Designing a minibinder against RelE

How can a protein grip a greasy patch bordered by positive charges? That is the problem posed by this site on the bacterial mRNA interferase RelE, where nonpolar side chains and exposed backbone lie beside lysines and arginines.

Target sequence: MSWDVKYLPEALEDLRKQDGSQKILIRKAIQKVCKNPLPENEGGYGKLLGNKNSTNLSGFLKIKLRGAGLRIVYQLIRHNDNMLIVVIGAREDDEVYEAAQKRITKHDL

Starting binder, 90 residues: DRKLIQKLIKEVGYLIEFGLEFGIIDSKAAEKIEDAFADIVDSDDEDEKMIKKFEKLIKKIKKLYKKKFGNFDKYFEKFKKIKEKEEKLQ

All structures here are computed, and each outcome comes from comparing modelled interfaces, with nothing measured.

At the start, the binder's helix 2 lies across target I24, L25 and K28, while helix 1 reaches target G67 and A68. Each variant makes swaps in the parent, the best binder so far.

1. Problem: What follows from E to W at position 31, V to F at position 41 and D to S at position 44? Solution: The variant ranks lower. On helix 2, binder W31 gains packing on target K28 and Q31, but F41 loses valine's backbone hydrogen bond to target G67. In the loop, S44 gives up a salt bridge to target R66. These polar losses may outweigh the added packing.

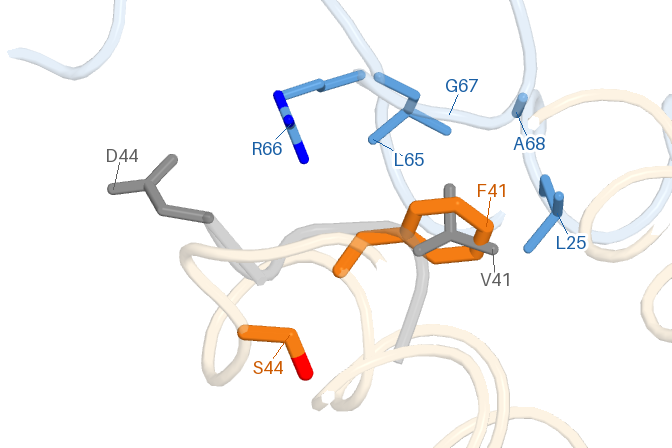
V to F at position 41 and D to S at position 44 near target R66 and G67, with old side chains gray, new ones orange and target residues blue. Dashes in these pictures mark polar contacts in a single prediction; the text counts only contacts that most of the models share.

2. Problem: How do I to V at position 5, Q to M at position 6 and E to D at position 87 fare? Solution: Predicted affinity increases, and this becomes the parent. On helix 1, binder M6 trades glutamine's hydrogen bonds to target Q22 and A68 for packing on A68, whose methyl group may suit a nonpolar neighbor. Binder V5 still only grazes target G67, and D87 sits near the like-charged target D19, so neither offers an obvious gain.

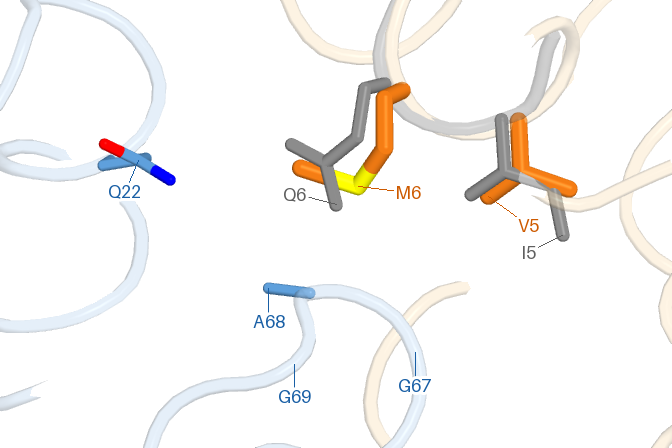
Q to M at position 6 and I to V at position 5 near target Q22, G67 and A68.

3. Problem: What about V to A at position 5, M to A at position 6, I to E at position 9 and D to M at position 44? Solution: The variant is far less likely to bind, by the model, and cannot be placed reliably. The parent's M6 and I9 cover target A68, so shrinking one and charging the other plausibly spoils a nonpolar contact.

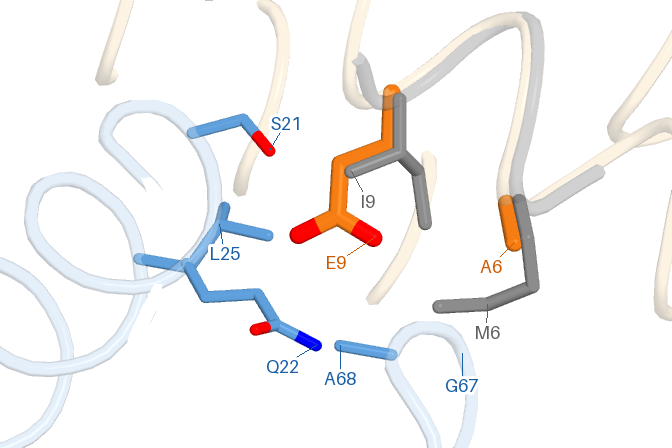
I to E at position 9 and M to A at position 6, overlaid on the parent's pose near target A68.

4. Problem: What comes of I to V at position 24, I to Y at position 33, E to P at position 34 and F to L at position 37? Solution: Predicted affinity decreases sharply. Binder P34 loses a salt bridge to target R27, and proline may distort helix 2. Where binder F37 spans target S21, I24 and L25, the smaller leucine reaches only L25.

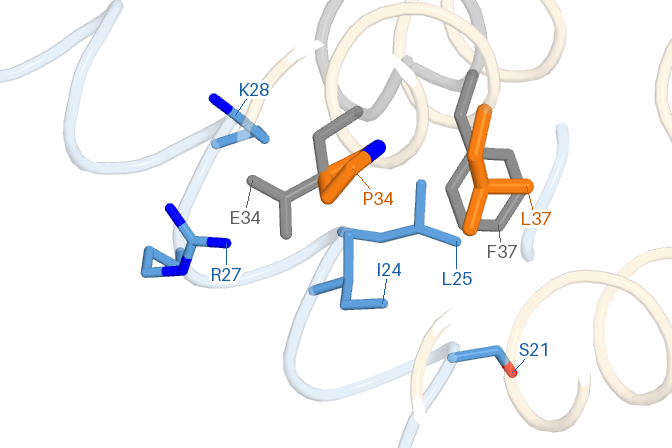
F to L at position 37 and E to P at position 34 near target L25 and R27.

5. Problem: Where do F to I at position 37, M to L at position 50 and Q to W at position 90 lead? Solution: The variant ranks far lower, with no dependable placement. Isoleucine may fit poorly where the parent's ring covers target I24 and L25, though replacing binder M50, which rests on target G67, could also matter.

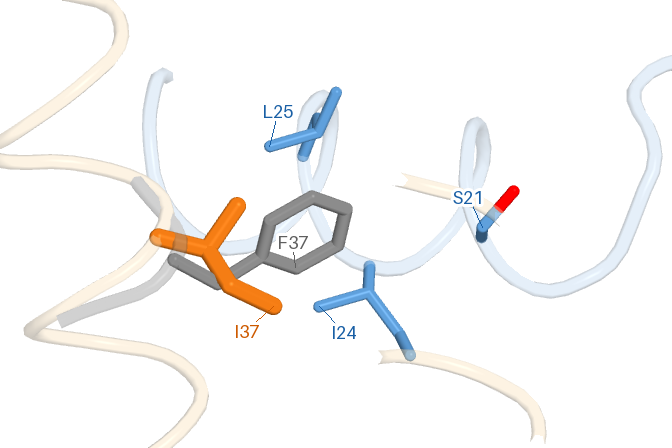
F to I at position 37 near target S21, I24 and L25.

6. Problem: What results from E to Q at position 17, A to H at position 38, V to A at position 41 and Y to D at position 75? Solution: The swaps are predicted to strengthen binding, giving a new parent. Binder H38 extends alanine's contact with target K28 to A29 and L65. One turn along, binder A41 touches target L25 and L65 and keeps the backbone bond to G67. Binder Q17 and D75 make little or no contact, so fuller packing by helix 2 is a likely explanation, though no swap is isolated.

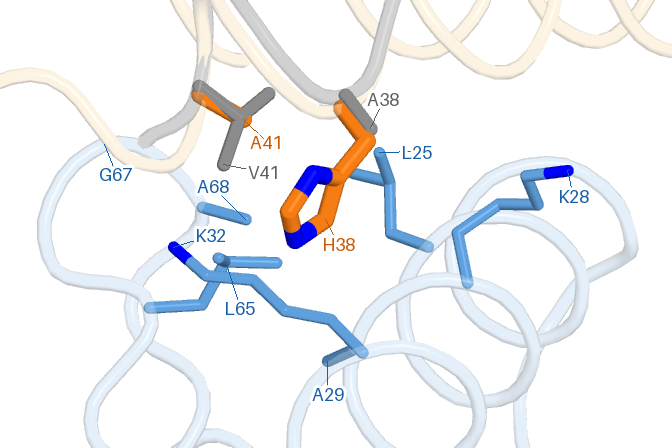
V to A at position 41 and A to H at position 38 near target L25, A29 and L65.

7. Problem: How about K to R at position 10, E to W at position 34, F to L at position 37 and D to S at position 87? Solution: Modelled binding weakens greatly, and the binder's placement is uncertain. Tryptophan cannot reproduce glutamate's salt bridge to target R27, and leucine probably covers less of target I24 and L25.

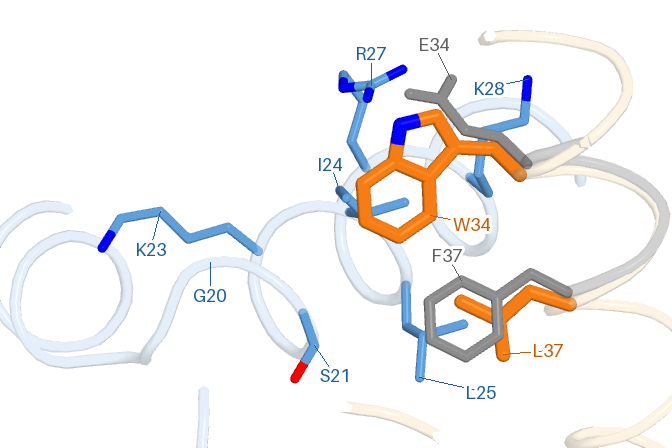
E to W at position 34 and F to L at position 37, overlaid on the parent's pose near target I24 and R27.

8. Problem: What do E to P at position 34, E to S at position 46 and F to L at position 54 do? Solution: They lower predicted affinity. Binder P34 still touches target K28 but loses I24 and the salt bridge to R27. Binder position 54, on helix 3, has no stable target contact, so any effect there may come through the fold.

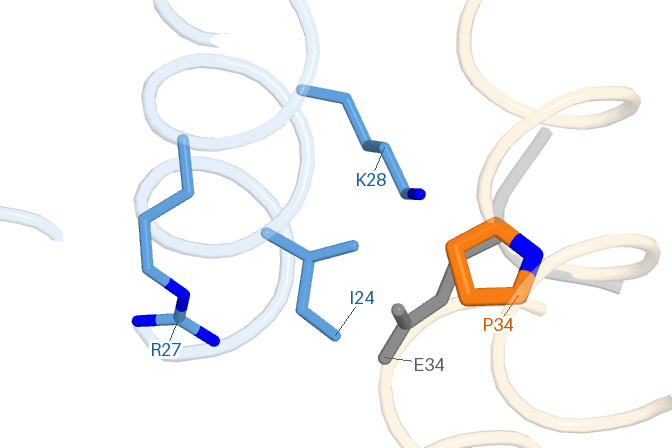
E to P at position 34 near target I24, R27 and K28.

9. Problem: What happens with R to W at position 2, I to L at position 9, Q to L at position 17 and F to Y at position 37? Solution: The model finds binding much less likely and gives no trustworthy complex. The parent's R2 hydrogen bonds to target G67, while its I9 and F37 supply nonpolar packing. Disturbing any of them could be responsible.

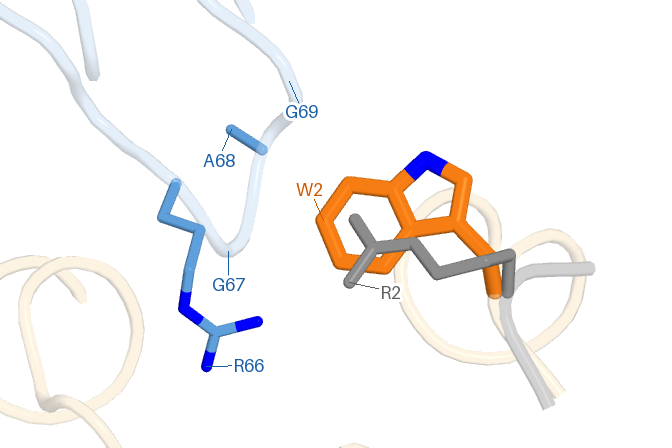
R to W at position 2, overlaid on the parent's pose near target R66 and G67.

10. Problem: How do R to G at position 2, E to K at position 46 and D to N at position 87 compare with the parent? Solution: The variant ranks lower. Like-charge pairings with target R66 and D19 disappear, but so do binder R2's hydrogen bond to target G67 and binder D87's packing. Those contacts may be worth more than the repulsion costs.

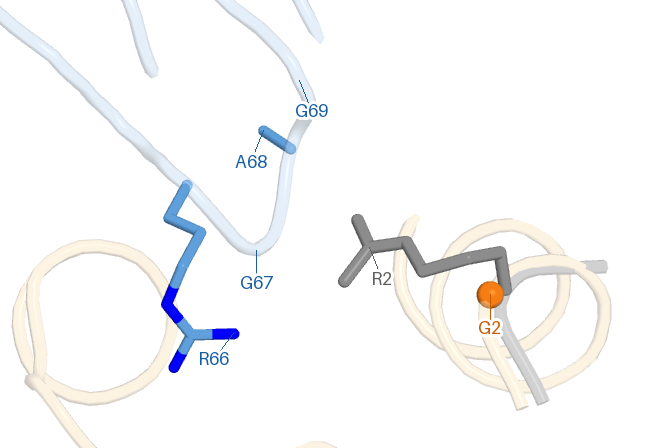
R to G at position 2 near target R66 and G67.

11. Problem: What follows from I to V at position 24, F to L at position 37, A to V at position 41 and D to E at position 87? Solution: Binding is predicted to weaken. Binder L37 keeps target L25 but loses I24. Binder V41 preserves the backbone bond to target G67, making the missing ring the likelier cause.

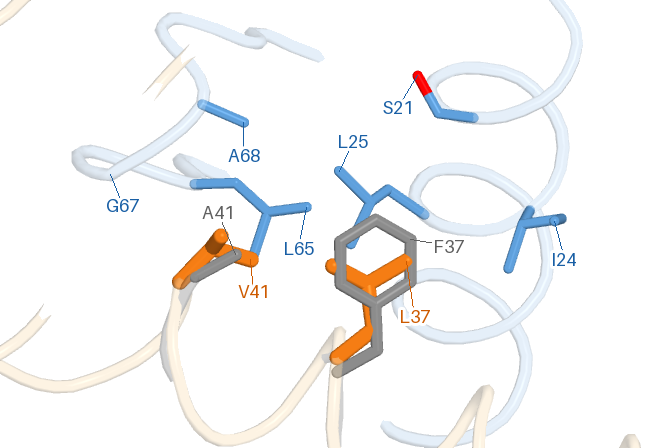
A to V at position 41 and F to L at position 37 near target I24, L25 and G67.

12. Problem: And H to V at position 38, A to V at position 41, I to L at position 61 and D to E at position 87? Solution: Predicted affinity is about unchanged, and the parent stays. Binder V38 exchanges target A29 and L65 for L25, while binder V41 adds packing on target G67 and A68, perhaps compensating. Variant 11 shares the swaps at 41 and 87, which adds to the suspicion on its L37.

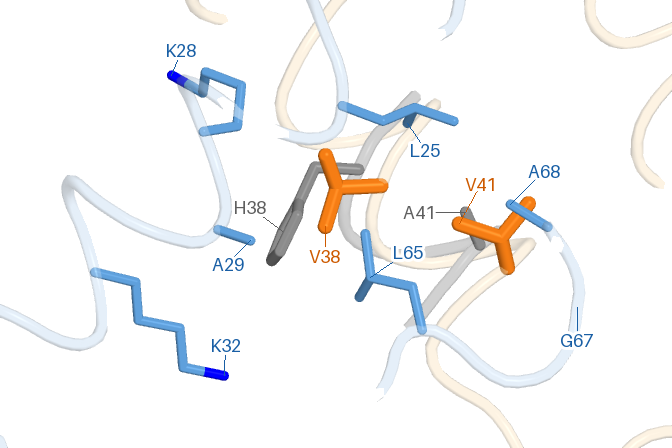
A to V at position 41 and H to V at position 38 near target L25, K28 and L65.

13. Problem: What comes of I to F at position 9, G to D at position 13, D to E at position 35 and D to N at position 44? Solution: The ranking drops steeply, and no reliable arrangement emerges. The parent's I9 meets target A68, and its G13 skims target S21 and I24. Larger side chains here may crowd helix 1 off the surface.

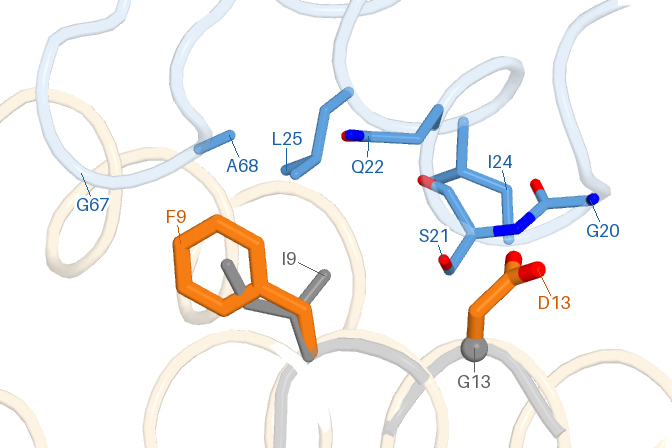
I to F at position 9 and G to D at position 13, overlaid on the parent's pose near target S21 and A68.

14. Problem: What about R to E at position 2, I to F at position 16, D to Q at position 35 and F to I at position 37? Solution: Predicted binding is far weaker, with the geometry left in doubt. Neutral glutamine cannot keep binder D35's salt bridge to target K28, and binder I16 and F37, both resting on target I24, change shape together. Reversing binder R2's charge may contribute too.

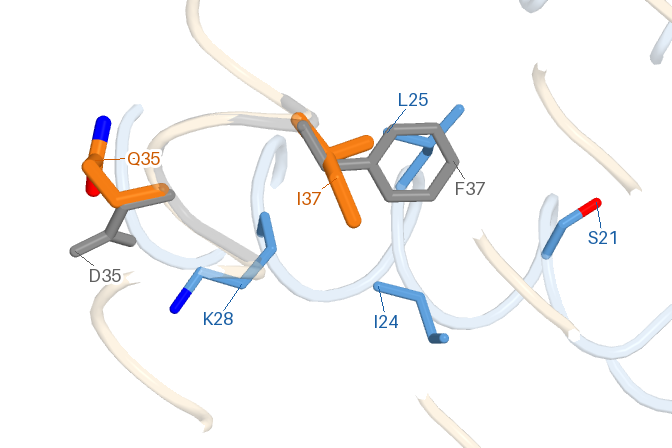
F to I at position 37 and D to Q at position 35 near target I24 and K28.

15. Problem: How do I to V at position 16, E to D at position 31, F to Y at position 37 and D to E at position 42 fare? Solution: The variant is less likely to bind, by the model. Binder Y37 keeps its packing and adds a hydrogen bond to target S21, and binder D31 gains a salt bridge to target K28. Binder E42 still pairs with target K32 but leaves L65. These mostly favorable changes do not explain the decline.

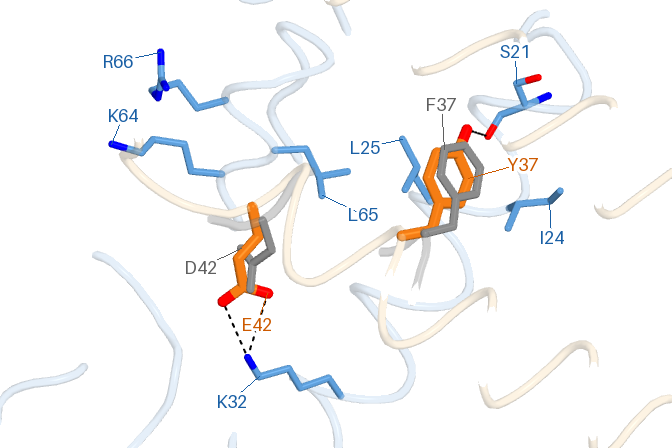
F to Y at position 37 and D to E at position 42 near target S21, K32 and L65.

16. Problem: Where do F to L at position 37, D to E at position 44 and Q to F at position 90 lead? Solution: Predicted affinity falls a long way. Binder L37 and I16 both lose their hold on target I24. The other swapped residues only brush the target before and after, again suggesting that the ring matters.

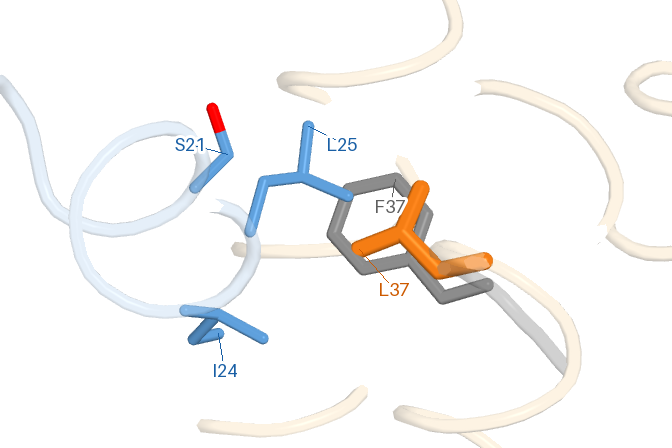
F to L at position 37 near target I24 and L25.

17. Problem: What results from H to D at position 38, A to Q at position 41, E to Y at position 46 and Q to D at position 90? Solution: The variant ranks far below the parent and has no credible placement. Binder D38 and Q41 would bring a charge and a longer polar side chain against target L25, A29 and L65, probably a poor match for that nonpolar surface.

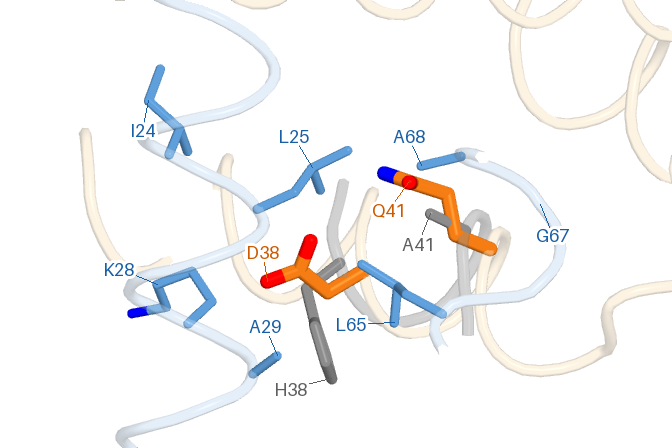
H to D at position 38 and A to Q at position 41, overlaid on the parent's pose near target L25 and L65.

The best design is variant 6, which ranks far above the start. It carries V5, M6 and D87 from variant 2, plus Q17, H38, A41 and D75.

Final sequence: DRKLVMKLIKEVGYLIQFGLEFGIIDSKAAEKIEDAFHDIADSDDEDEKMIKKFEKLIKKIKKLYKKKFGNFDKDFEKFKKIKEKEDKLQ

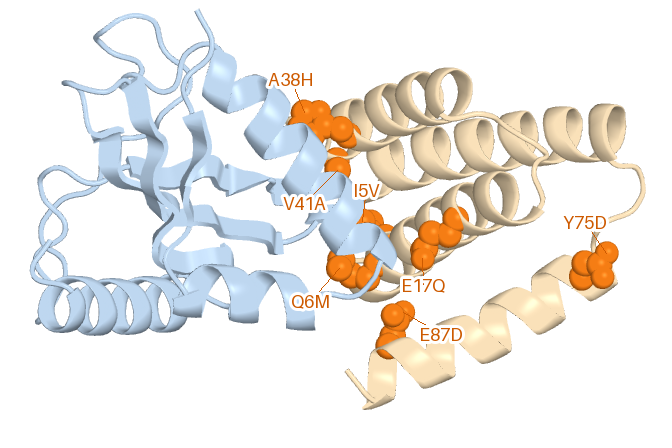
The final complex, with the target pale blue, the binder pale orange and side chains changed from the start as orange spheres.

What does RelE want from a binder? Since swaps come in groups, each preference is an inference. On helix 2, the predictions favor phenylalanine at 37 over target I24 and L25, histidine or valine at 38, and alanine or valine at 41, with its backbone bonded to target G67. Around these, acidic binder residues at 34, 35 and 42 pair with target R27, K28 and K32. On helix 1, they favor arginine at 2 for the target backbone, and nonpolar M6 and I9 against target A68.

The predictions disfavor replacing binder F37, even with tyrosine, putting proline at 34, adding bulk at 41, or bringing acidic side chains to positions 9, 13 and 38.